# A helical minibinder on the surface of a PAS domain

The surface covered by this binder belongs to a PAS domain-containing protein from Planctomycetota. Its center is a patch of β-strands bearing aromatic and aliphatic side chains, bordered by a helix with charged residues, the loop leading into that helix, and the target's C-terminal tail. The binder is a helical protein of 87 residues.

Target sequence: MNNKNISSAKDESKTSPDVQDVKGWYEYEPSYDGVIIHINSAGARLFGFASPDDVIGKKINELYAHPFDHEKTLSMLFRDGQVNGFYTLMKTKSGKLFFIRQSSTLVTEGLYKCPLKVKNEFESIQASLSL

Starting binder sequence: MKELIEKLMERRELAKSAEPSFASFEPEDRKEAEYLFQFFAVMVNEGDEEKLANRLKEYTPEQRAQIEEIIDKFDELMEKYLEELGQ

Here is the predicted structure of the unmutated complex.
């Protein structure tokens, strides 16, 4: 259910993050050393964490298999405002690699459009392939 | 390490040069085929063997073993596909 784009998040009967083993979403500070602000339960589980509380506050770099892929993603976000359908190798809490397709939007706030956060939705290949 | 690099480079070349029509896969296999082909394109996107080797050196043996499992899954899918075409 919660694999929908951002625009439909408030139009659905969305209460708590739905348990969806293939898709998840998270938000993070838009910097190289940025921290994870929020993640849904499905997202936390796909990354091998028991709950969102175990992920919030960790550095976003910890989710990537290689930090250069975060650097590349962030560069695209600051250049274009968004990233659509970008395939990326990630790692779980235990270091197990898995492959995602992610779509992110750089969210700004105020009249001066100051960067506030990145919203990211993703689909896990590991979960999709039932490996 | 040398064997893993060779395996990845070989499959990257297949993914790049033959860019298969996913319409040739059965509908139930197309999503998996797209993901697996994109894995090799992303994994070796930097293009040369030295960069790939450096990236692989930074992984743990367990992580490299996972990459080998992905290679095996790709090979299984391609074998199934080729059998269906009579090749």
């Amino acid at each position: 259910m919660n694999n929908k784009n951002i625009s439909s998040a408030k139009d659905e009967s969305k209460t708590s993050p739905d348990v969806q083993d293939v898709k998840g979403w998270y938000e993070y500070e838009p910097s190289y050393d940025g921290v994870i602000i929020h993640i849904n339960s499905a997202g936390a589980r796909l990354f091998g964490f028991a709950s969102p509380d175990d992920v919030i506050g960790k550095k976003i770099n910890e989710l990537y298999a290689h930090p250069f892929d975060h650097e590349k993603t962030l560069s695209m976000l600051f250049r274009d405002g968004q990233v659509n359908g970008f395939y990326t190798l990630m790692k779980t809490k235990s270091g197990k690699l898995f492959f995602i397709r992610q779509s992110s939007t750089l969210v700004t706030e105020g009249l001066y459009k100051c960067p506030l956060k990145v919203k990211n939705e993703f689909e896990s290949i590991q979960a999709s392939l039932s490996l | 390490m040398k064997e893993l690099i060779e395996k990845l480079m070989e499959r990257r070349e297949l993914a790049k040069s033959a860019e298969p029509s996913f319409a040739s896969f059965e509908p139930e296999d197309r999503k998996e085929a797209e993901y697996l082909f994109q894995f090799f394109a992303v994994m070796v996107n930097e293009g040369d063997e030295e960069k790939l080797a450096n990236r692989l050196k930074e992984y743990t043996p367990e992580q490299r073993a996972q990459i080998e499992e992905i290679i095996d899954k790709f090979d299984e899918l391609m074998e199934k596909y080729l059998e269906e075409l009579g090749q």

All structures and changes in binding described here are computed, not measured. Each design is made from the working design, the best variant so far, and compared with it.

## The strand face and its borders

The first design, Gln38Trp/Gln63Val, is strongly disfavored by the calculation. In the starting binder, Gln38 on helix 2 rests against target Tyr87 and Phe99, while Gln63 on helix 4 touches target Leu97 and hydrogen-bonds to the backbone of Gly95. Valine's side chain cannot make that bond, and tryptophan may crowd the aromatic rings. Both explanations are inferences, since the variant cannot be placed reliably on the target.

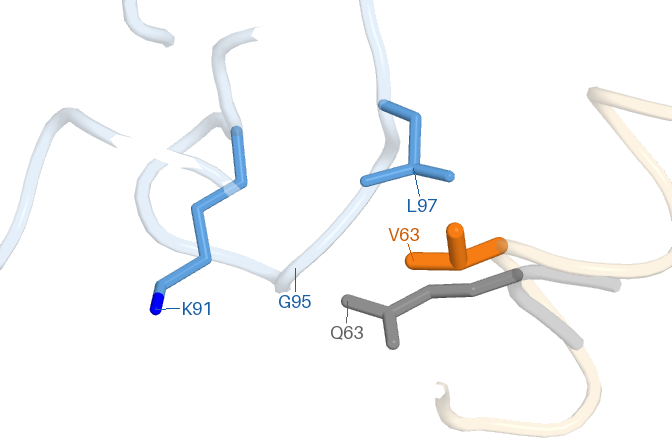
Gln63Val is overlaid on the earlier pose near target Lys91, Gly95 and Leu97, with the old side chain gray, the new one orange and target residues blue. Here and below, any dashes link polar atoms that lie close in one sampled model; the discussion ignores those that don't recur across predictions.

Tyr35His/Arg55Asn scores far below the starting design. Binder Tyr35, on helix 2, ordinarily lies against target Ile125, and Arg55, on helix 3, meets target His66 and forms a salt bridge with Asp69. The variant's binding mode is uncertain, but histidine offers less nonpolar surface, and asparagine has neither arginine's reach nor its charge.

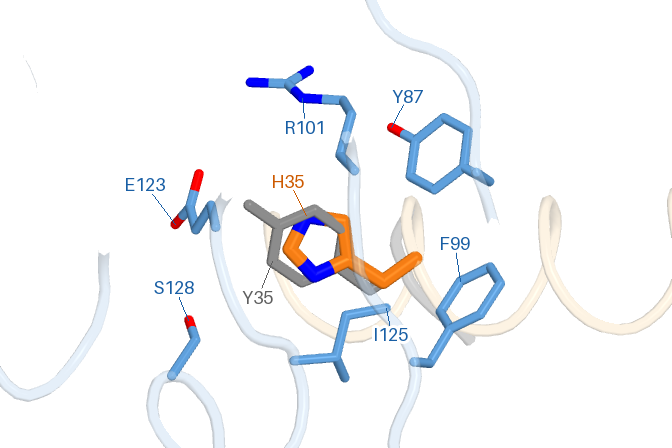
Tyr35His is superimposed on the earlier pose, with target Tyr87, Arg101 and Ile125 among its neighbors.

Tyr35Glu/Gln38Asn is a much poorer predicted binder, with no dependable placement. Both substitutions lie on the face of helix 2 that covers target Ile125, Tyr87 and Phe99. A carboxylate and a shortened amide are plausibly poor partners for this largely nonpolar surface.

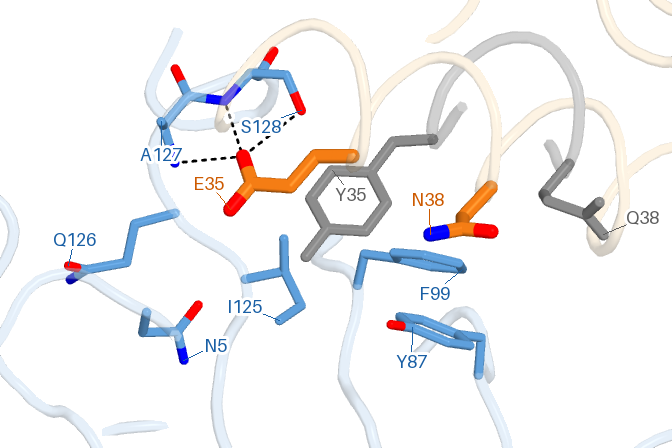
Tyr35Glu/Gln38Asn is shown with target residues including Tyr87, Phe99 and Ile125.

Gln38Trp/Gln66Tyr is predicted to destabilize the complex greatly. Binder Gln66, on helix 4, normally lies along target Lys96 and Leu97 and hydrogen-bonds to the Leu97 backbone. A rigid tyrosine is unlikely to reproduce that geometry, and tryptophan may again be too large at position 38, though no reliable structure distinguishes these possibilities.

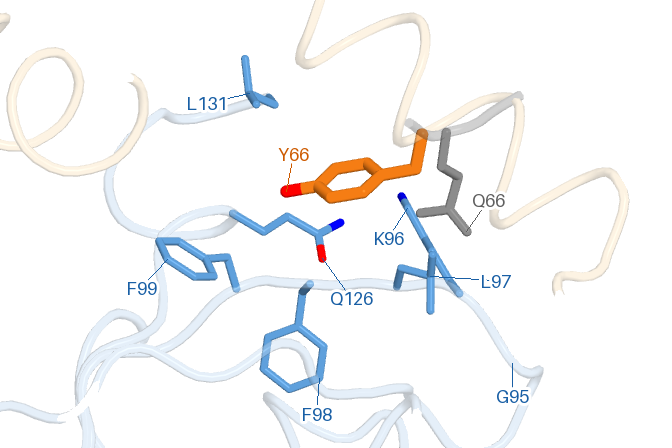
Gln66Tyr is laid onto the earlier pose beside target Lys96, Leu97 and Leu131.

The calculation also heavily disfavors Glu34Trp/Tyr59Leu, leaving its orientation unresolved. The substitutions remove a helix 2 carboxylate that hydrogen-bonds to target Tyr87 and a loop tyrosine that covers target Ala65. Either loss could matter, and greater hydrophobicity does not make up for them here.

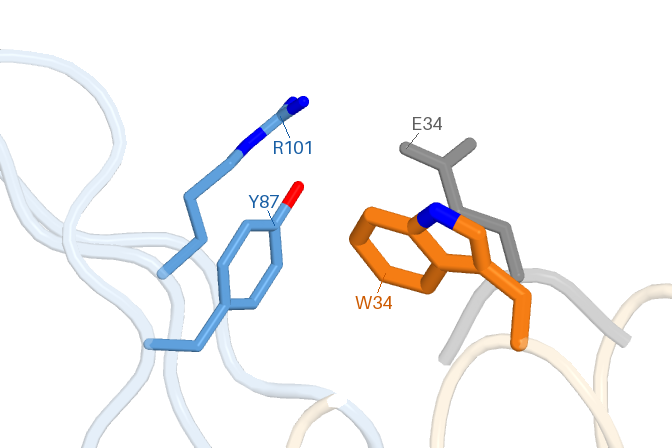
Glu34Trp appears with target Tyr87 and Arg101.

Glu32Gly/Phe39Leu scores far below the starting design and yields no trustworthy complex. Before substitution, binder Glu32 touches target Leu129, and binder Phe39 meets target Phe99. Glycine may loosen helix 2 through its backbone flexibility, while leucine gives up contact between aromatic rings.

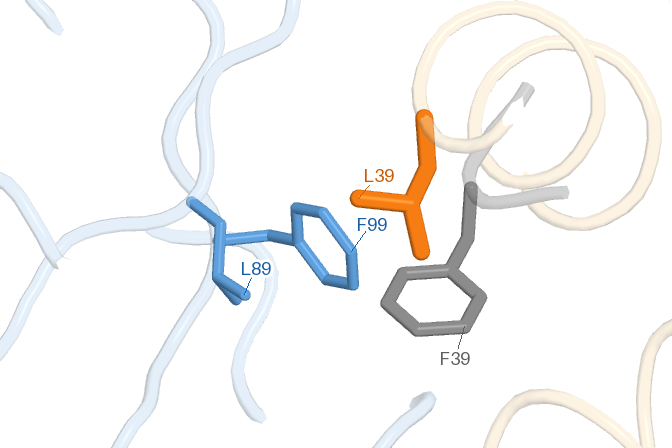
Phe39Leu is drawn beside target Leu89 and Phe99.

## The target helix and the neighboring strands

Asn45Glu/Asn54Ala is strongly favored by the calculation. Binder Asn45, in the loop after helix 2, only grazes target Lys72, whereas the longer, negatively charged glutamate lies against it and forms a salt bridge. On helix 3, Asn54 has no lasting target contact, but alanine settles against target Phe68, as binder Lys51 and Arg55 now do too. A small nonpolar group plausibly lets this helix approach the ring.

Elsewhere, binder Lys31 loses its salt bridge to target Glu123, Glu32 its contact with target Leu129, and Glu34 its hydrogen bond to target Tyr87. The gains appear to outweigh these losses, although neither substitution can be credited alone. Both are carried into the new working design.

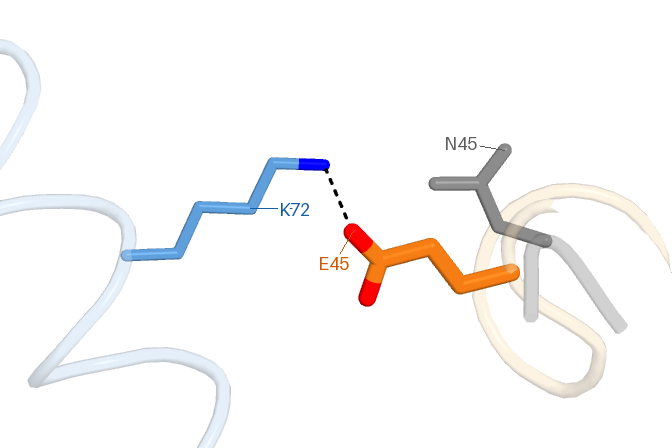
Asn45Glu is shown next to target Lys72.

Against this working design, Phe39Leu/Glu45Asn is a far poorer predicted binder, with no well-defined placement. Binder Phe39 now rests on target Leu89, and the smaller leucine may fill that space less well. Restoring asparagine at position 45 also removes the charge that pairs with target Lys72.

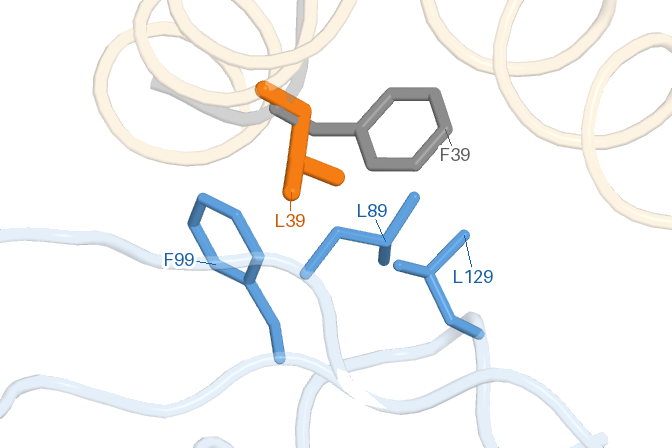
Phe39Leu is seen among target Leu89, Phe99 and Leu129.

Gln63Met/Gln66Met is predicted to destabilize the complex severely. The two binder glutamines touch target Leu97 and hydrogen-bond to the backbone at Gly95 and Leu97, respectively. Methionine is similar in length but lacks the amide. Although the variant's contacts cannot be assigned, the result suggests that this strand edge needs a hydrogen-bonding partner in at least one of these positions.

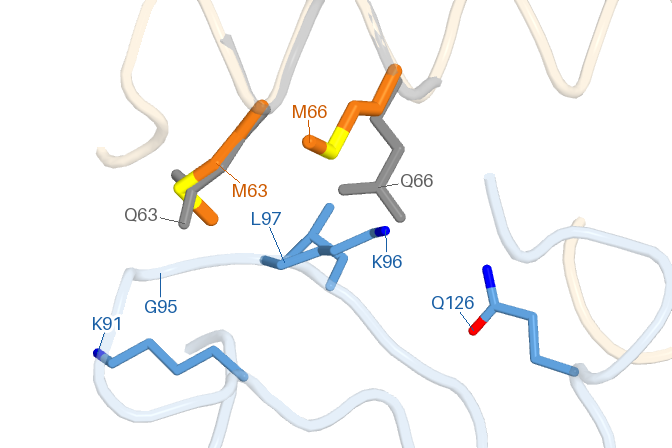
Gln63Met/Gln66Met is overlaid on the earlier pose along target Gly95, Lys96 and Leu97.

Phe39Leu/Glu45Ile scores far below the working design, again without a convincing arrangement of the chains. Isoleucine cannot form the salt bridge to target Lys72, and leucine replaces the ring that meets target Leu89. Phe39Leu recurs in strongly disfavored designs, but always with a second substitution, so its own cost is unknown.

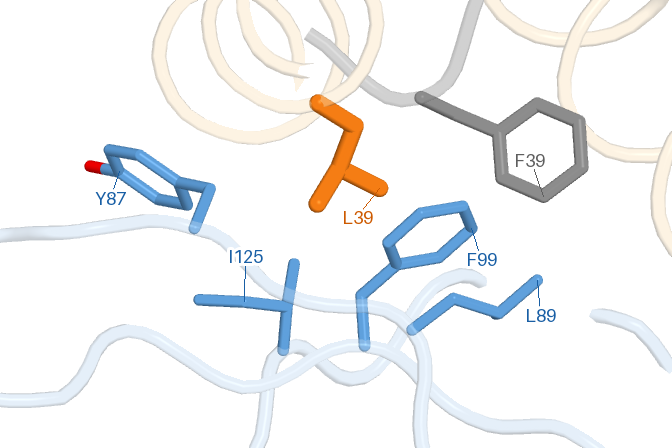
Phe39Leu is pictured with target Tyr87, Leu89, Phe99 and Ile125.

## Helix 2 over the aromatic patch

Gln38Leu/Ile67Arg is strongly disfavored, and its position on the target is uncertain. Binder Ile67, on helix 4, makes a hydrophobic contact with target Leu97, where arginine would probably have to bury part of its charge. Leucine seems chemically suited to target Tyr87 and Phe99, but its branched shape may not fit where binder Gln38 does.

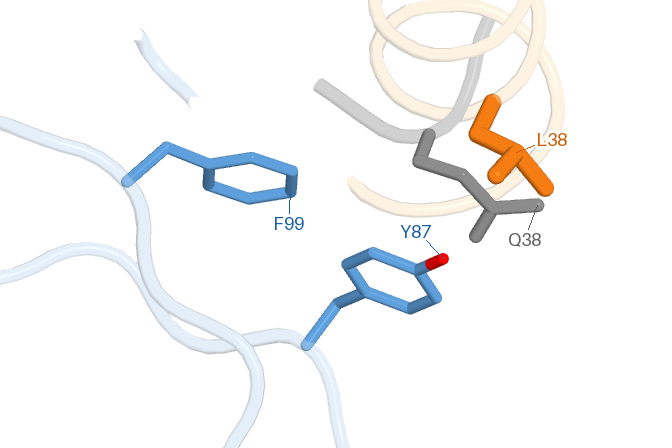
Gln38Leu is superimposed on the earlier pose facing target Tyr87 and Phe99.

Gln38Ala/Glu58Ser is a better predicted binder. Ala38 retains contact with target Tyr87 and Phe99, and its neighbors gain interactions: binder Glu34 recovers its hydrogen bond to target Tyr87, Tyr35 reaches the same ring, and Phe39 again meets target Phe99. On helix 3, Ser58 only brushes target His66, which Glu58 had lain against.

A reasonable inference is that alanine, small and well suited to helices, lets helix 2 sit more snugly on the strands, though serine may contribute too. Both substitutions join Glu45 and Ala54 in the working design.

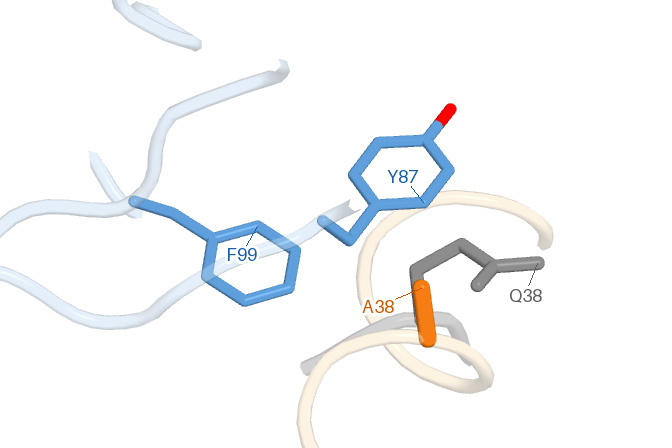
Gln38Ala is shown facing target Tyr87 and Phe99.

Val42Met/Tyr59Val scores far below this updated design and has no credible binding mode. Binder Val42 sits one helical turn from Ala38, against the same target Tyr87 and Phe99. The longer methionine may push the surfaces apart, while valine at position 59 may be too short to reach target Ala65.

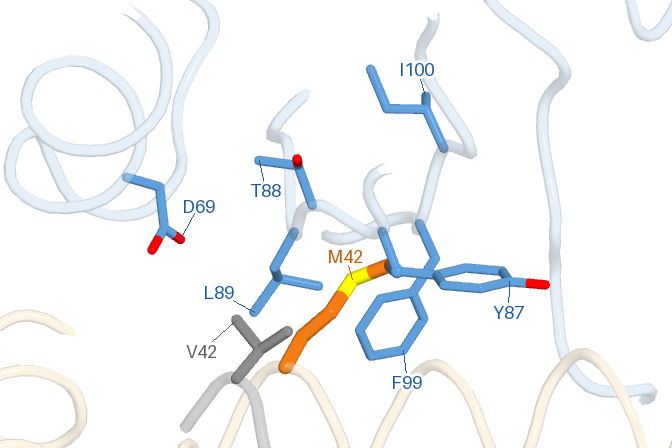
Val42Met appears with target residues including Tyr87, Leu89 and Phe99.

## The tail and the interface rim

Leu36Tyr/Phe39Met is predicted to destabilize the complex substantially. Binder Leu36, on helix 2, only skims target Ser128 and Leu129, and tyrosine finds no consistent contact. Binder Phe39 engages target Leu89, Phe99 and Leu129, whereas methionine scarcely reaches the first two.

Binder Tyr35 gains contact with target Leu129, but Ile70 loses it, Gln66 leaves target Lys96, and Glu34 loses its hydrogen bond. The pattern suggests that a flexible chain is a poor replacement for the broad ring at position 39, though Tyr36 may share responsibility.

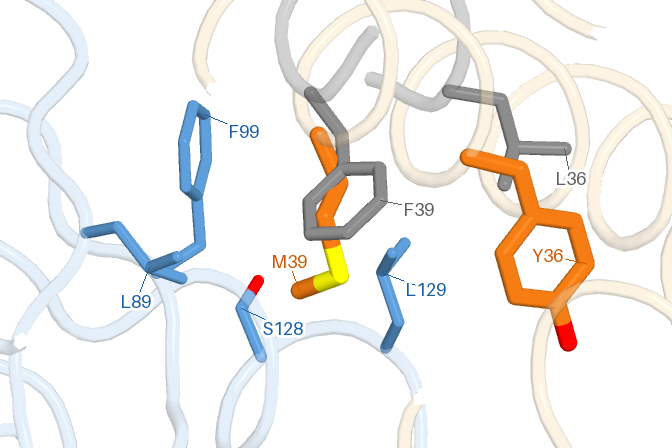
Leu36Tyr/Phe39Met is drawn with target Leu89, Phe99, Ser128 and Leu129.

The calculation strongly disfavors Glu34Trp/Lys51Trp. Binder Glu34 hydrogen-bonds to target Tyr87, and Lys51, on helix 3, lies against target Phe68. Bulky indole rings may fit poorly in place of these flexible side chains, but the modelled complex is too uncertain to show why the design suffers.

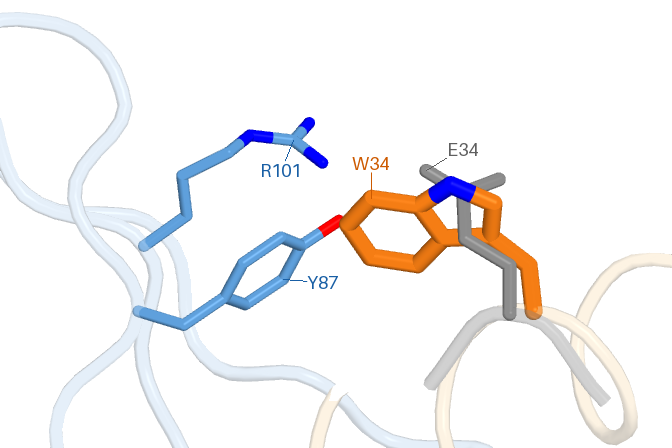
Glu34Trp is laid onto the earlier pose near target Tyr87 and Arg101.

Ala54Phe/Gln63Lys is a much poorer predicted binder, with no settled orientation. Phenylalanine may collide with target Phe68 where alanine fits. Lysine replaces the amide that bonds to the target Gly95 backbone and could bring positive charge near target Lys91.

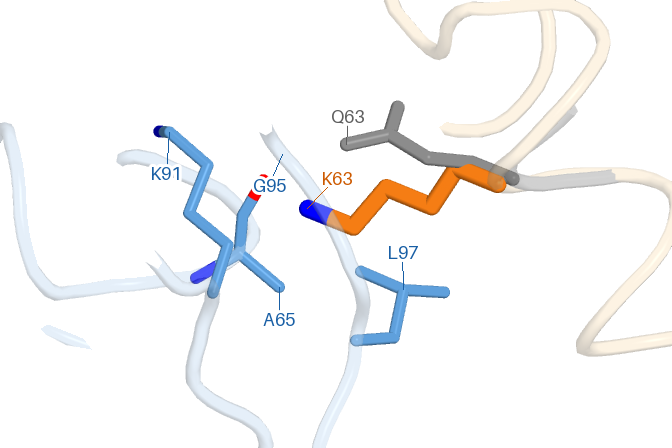
Gln63Lys is overlaid on the earlier pose among target Ala65, Lys91, Gly95 and Leu97.

Tyr35Glu/Leu36Asn scores below the working design, and the binder shifts on the target. Glu35 keeps the tyrosine's contact with target Ile125 but not with Tyr87, which also loses its hydrogen bond to binder Glu34. Asn36 gives up the leucine's marginal contact with the tail. Poorer coverage of target Tyr87 is a plausible cause.

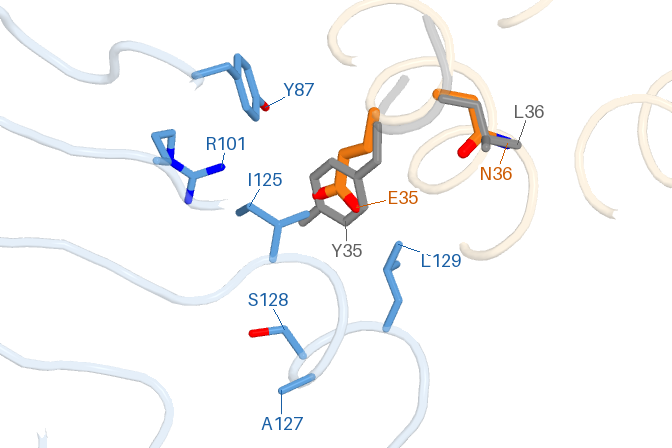
Tyr35Glu/Leu36Asn is shown with target residues including Tyr87, Ile125, Ser128 and Leu129.

Glu32Asn/Arg55Lys is disfavored by the calculation. Binder Lys55 still touches target His66 but loses arginine's contact with Phe68 and its salt bridge to Asp69. Binder Glu45 no longer lies against target Lys72 and comes close to the like-charged Asp69. Keeping a positive charge thus does not ensure keeping its interactions, perhaps because arginine's reach and flat guanidinium group matter.

Binder position 32 moves from target Ser128 to Leu129, which binder Leu36 now contacts too, and Tyr59 gains a hydrogen bond to target His66. However, binder Glu34 and Tyr35 both lose their interactions with target Tyr87.

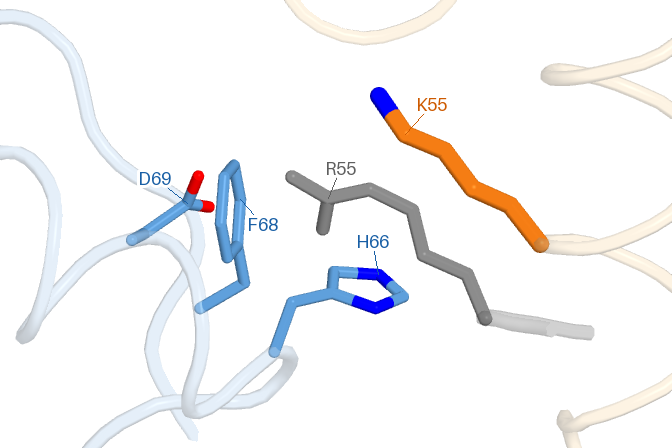
Arg55Lys is pictured with target His66, Phe68 and Asp69.

## The whole interface

The best design overall carries Gln38Ala/Asn45Glu/Asn54Ala/Glu58Ser. It scores far above the starting design, and its interface is predicted with confidence.

Final binder sequence: MKELIEKLMERRELAKSAEPSFASFEPEDRKEAEYLFAFFAVMVEEGDEEKLAARLKSYTPEQRAQIEEIIDKFDELMEKYLEELGQ

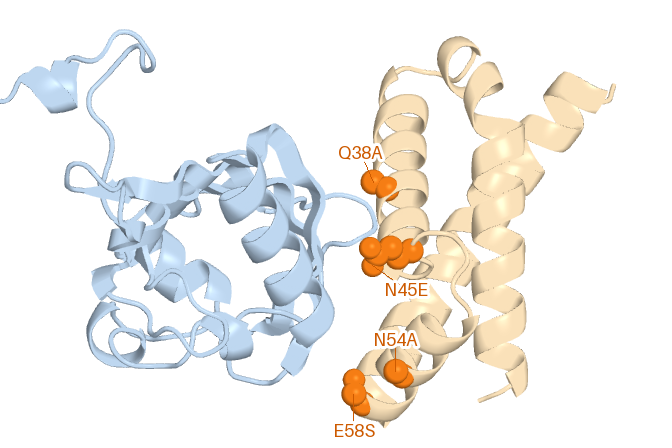
The final complex shows the target in pale blue and the binder in pale orange, with side chains that differ from the start as orange spheres.

Because the substitutions come in pairs, preferences at single positions remain inferences. Over target Tyr87, Leu89 and Phe99, the predictions favor compact nonpolar binder residues, Ala38 and Val42, beside aromatic Tyr35 and Phe39, with Glu34 as a hydrogen-bond partner. Along the strand edge at target Gly95 and Leu97, they favor the amides of binder Gln63 and Gln66, supported by hydrophobic Ile67.

At the target helix, the predictions favor a small binder Ala54 against Phe68 and complementary charges, with binder Glu45 facing target Lys72 and binder Arg55 facing target Asp69. Binder Tyr59 covers the nearby target Ala65. The calculation disfavors designs that add bulk at the compact positions, strip away the aromatic rings or backbone-binding amides, break these salt bridges, or put charge on the hydrophobic contacts.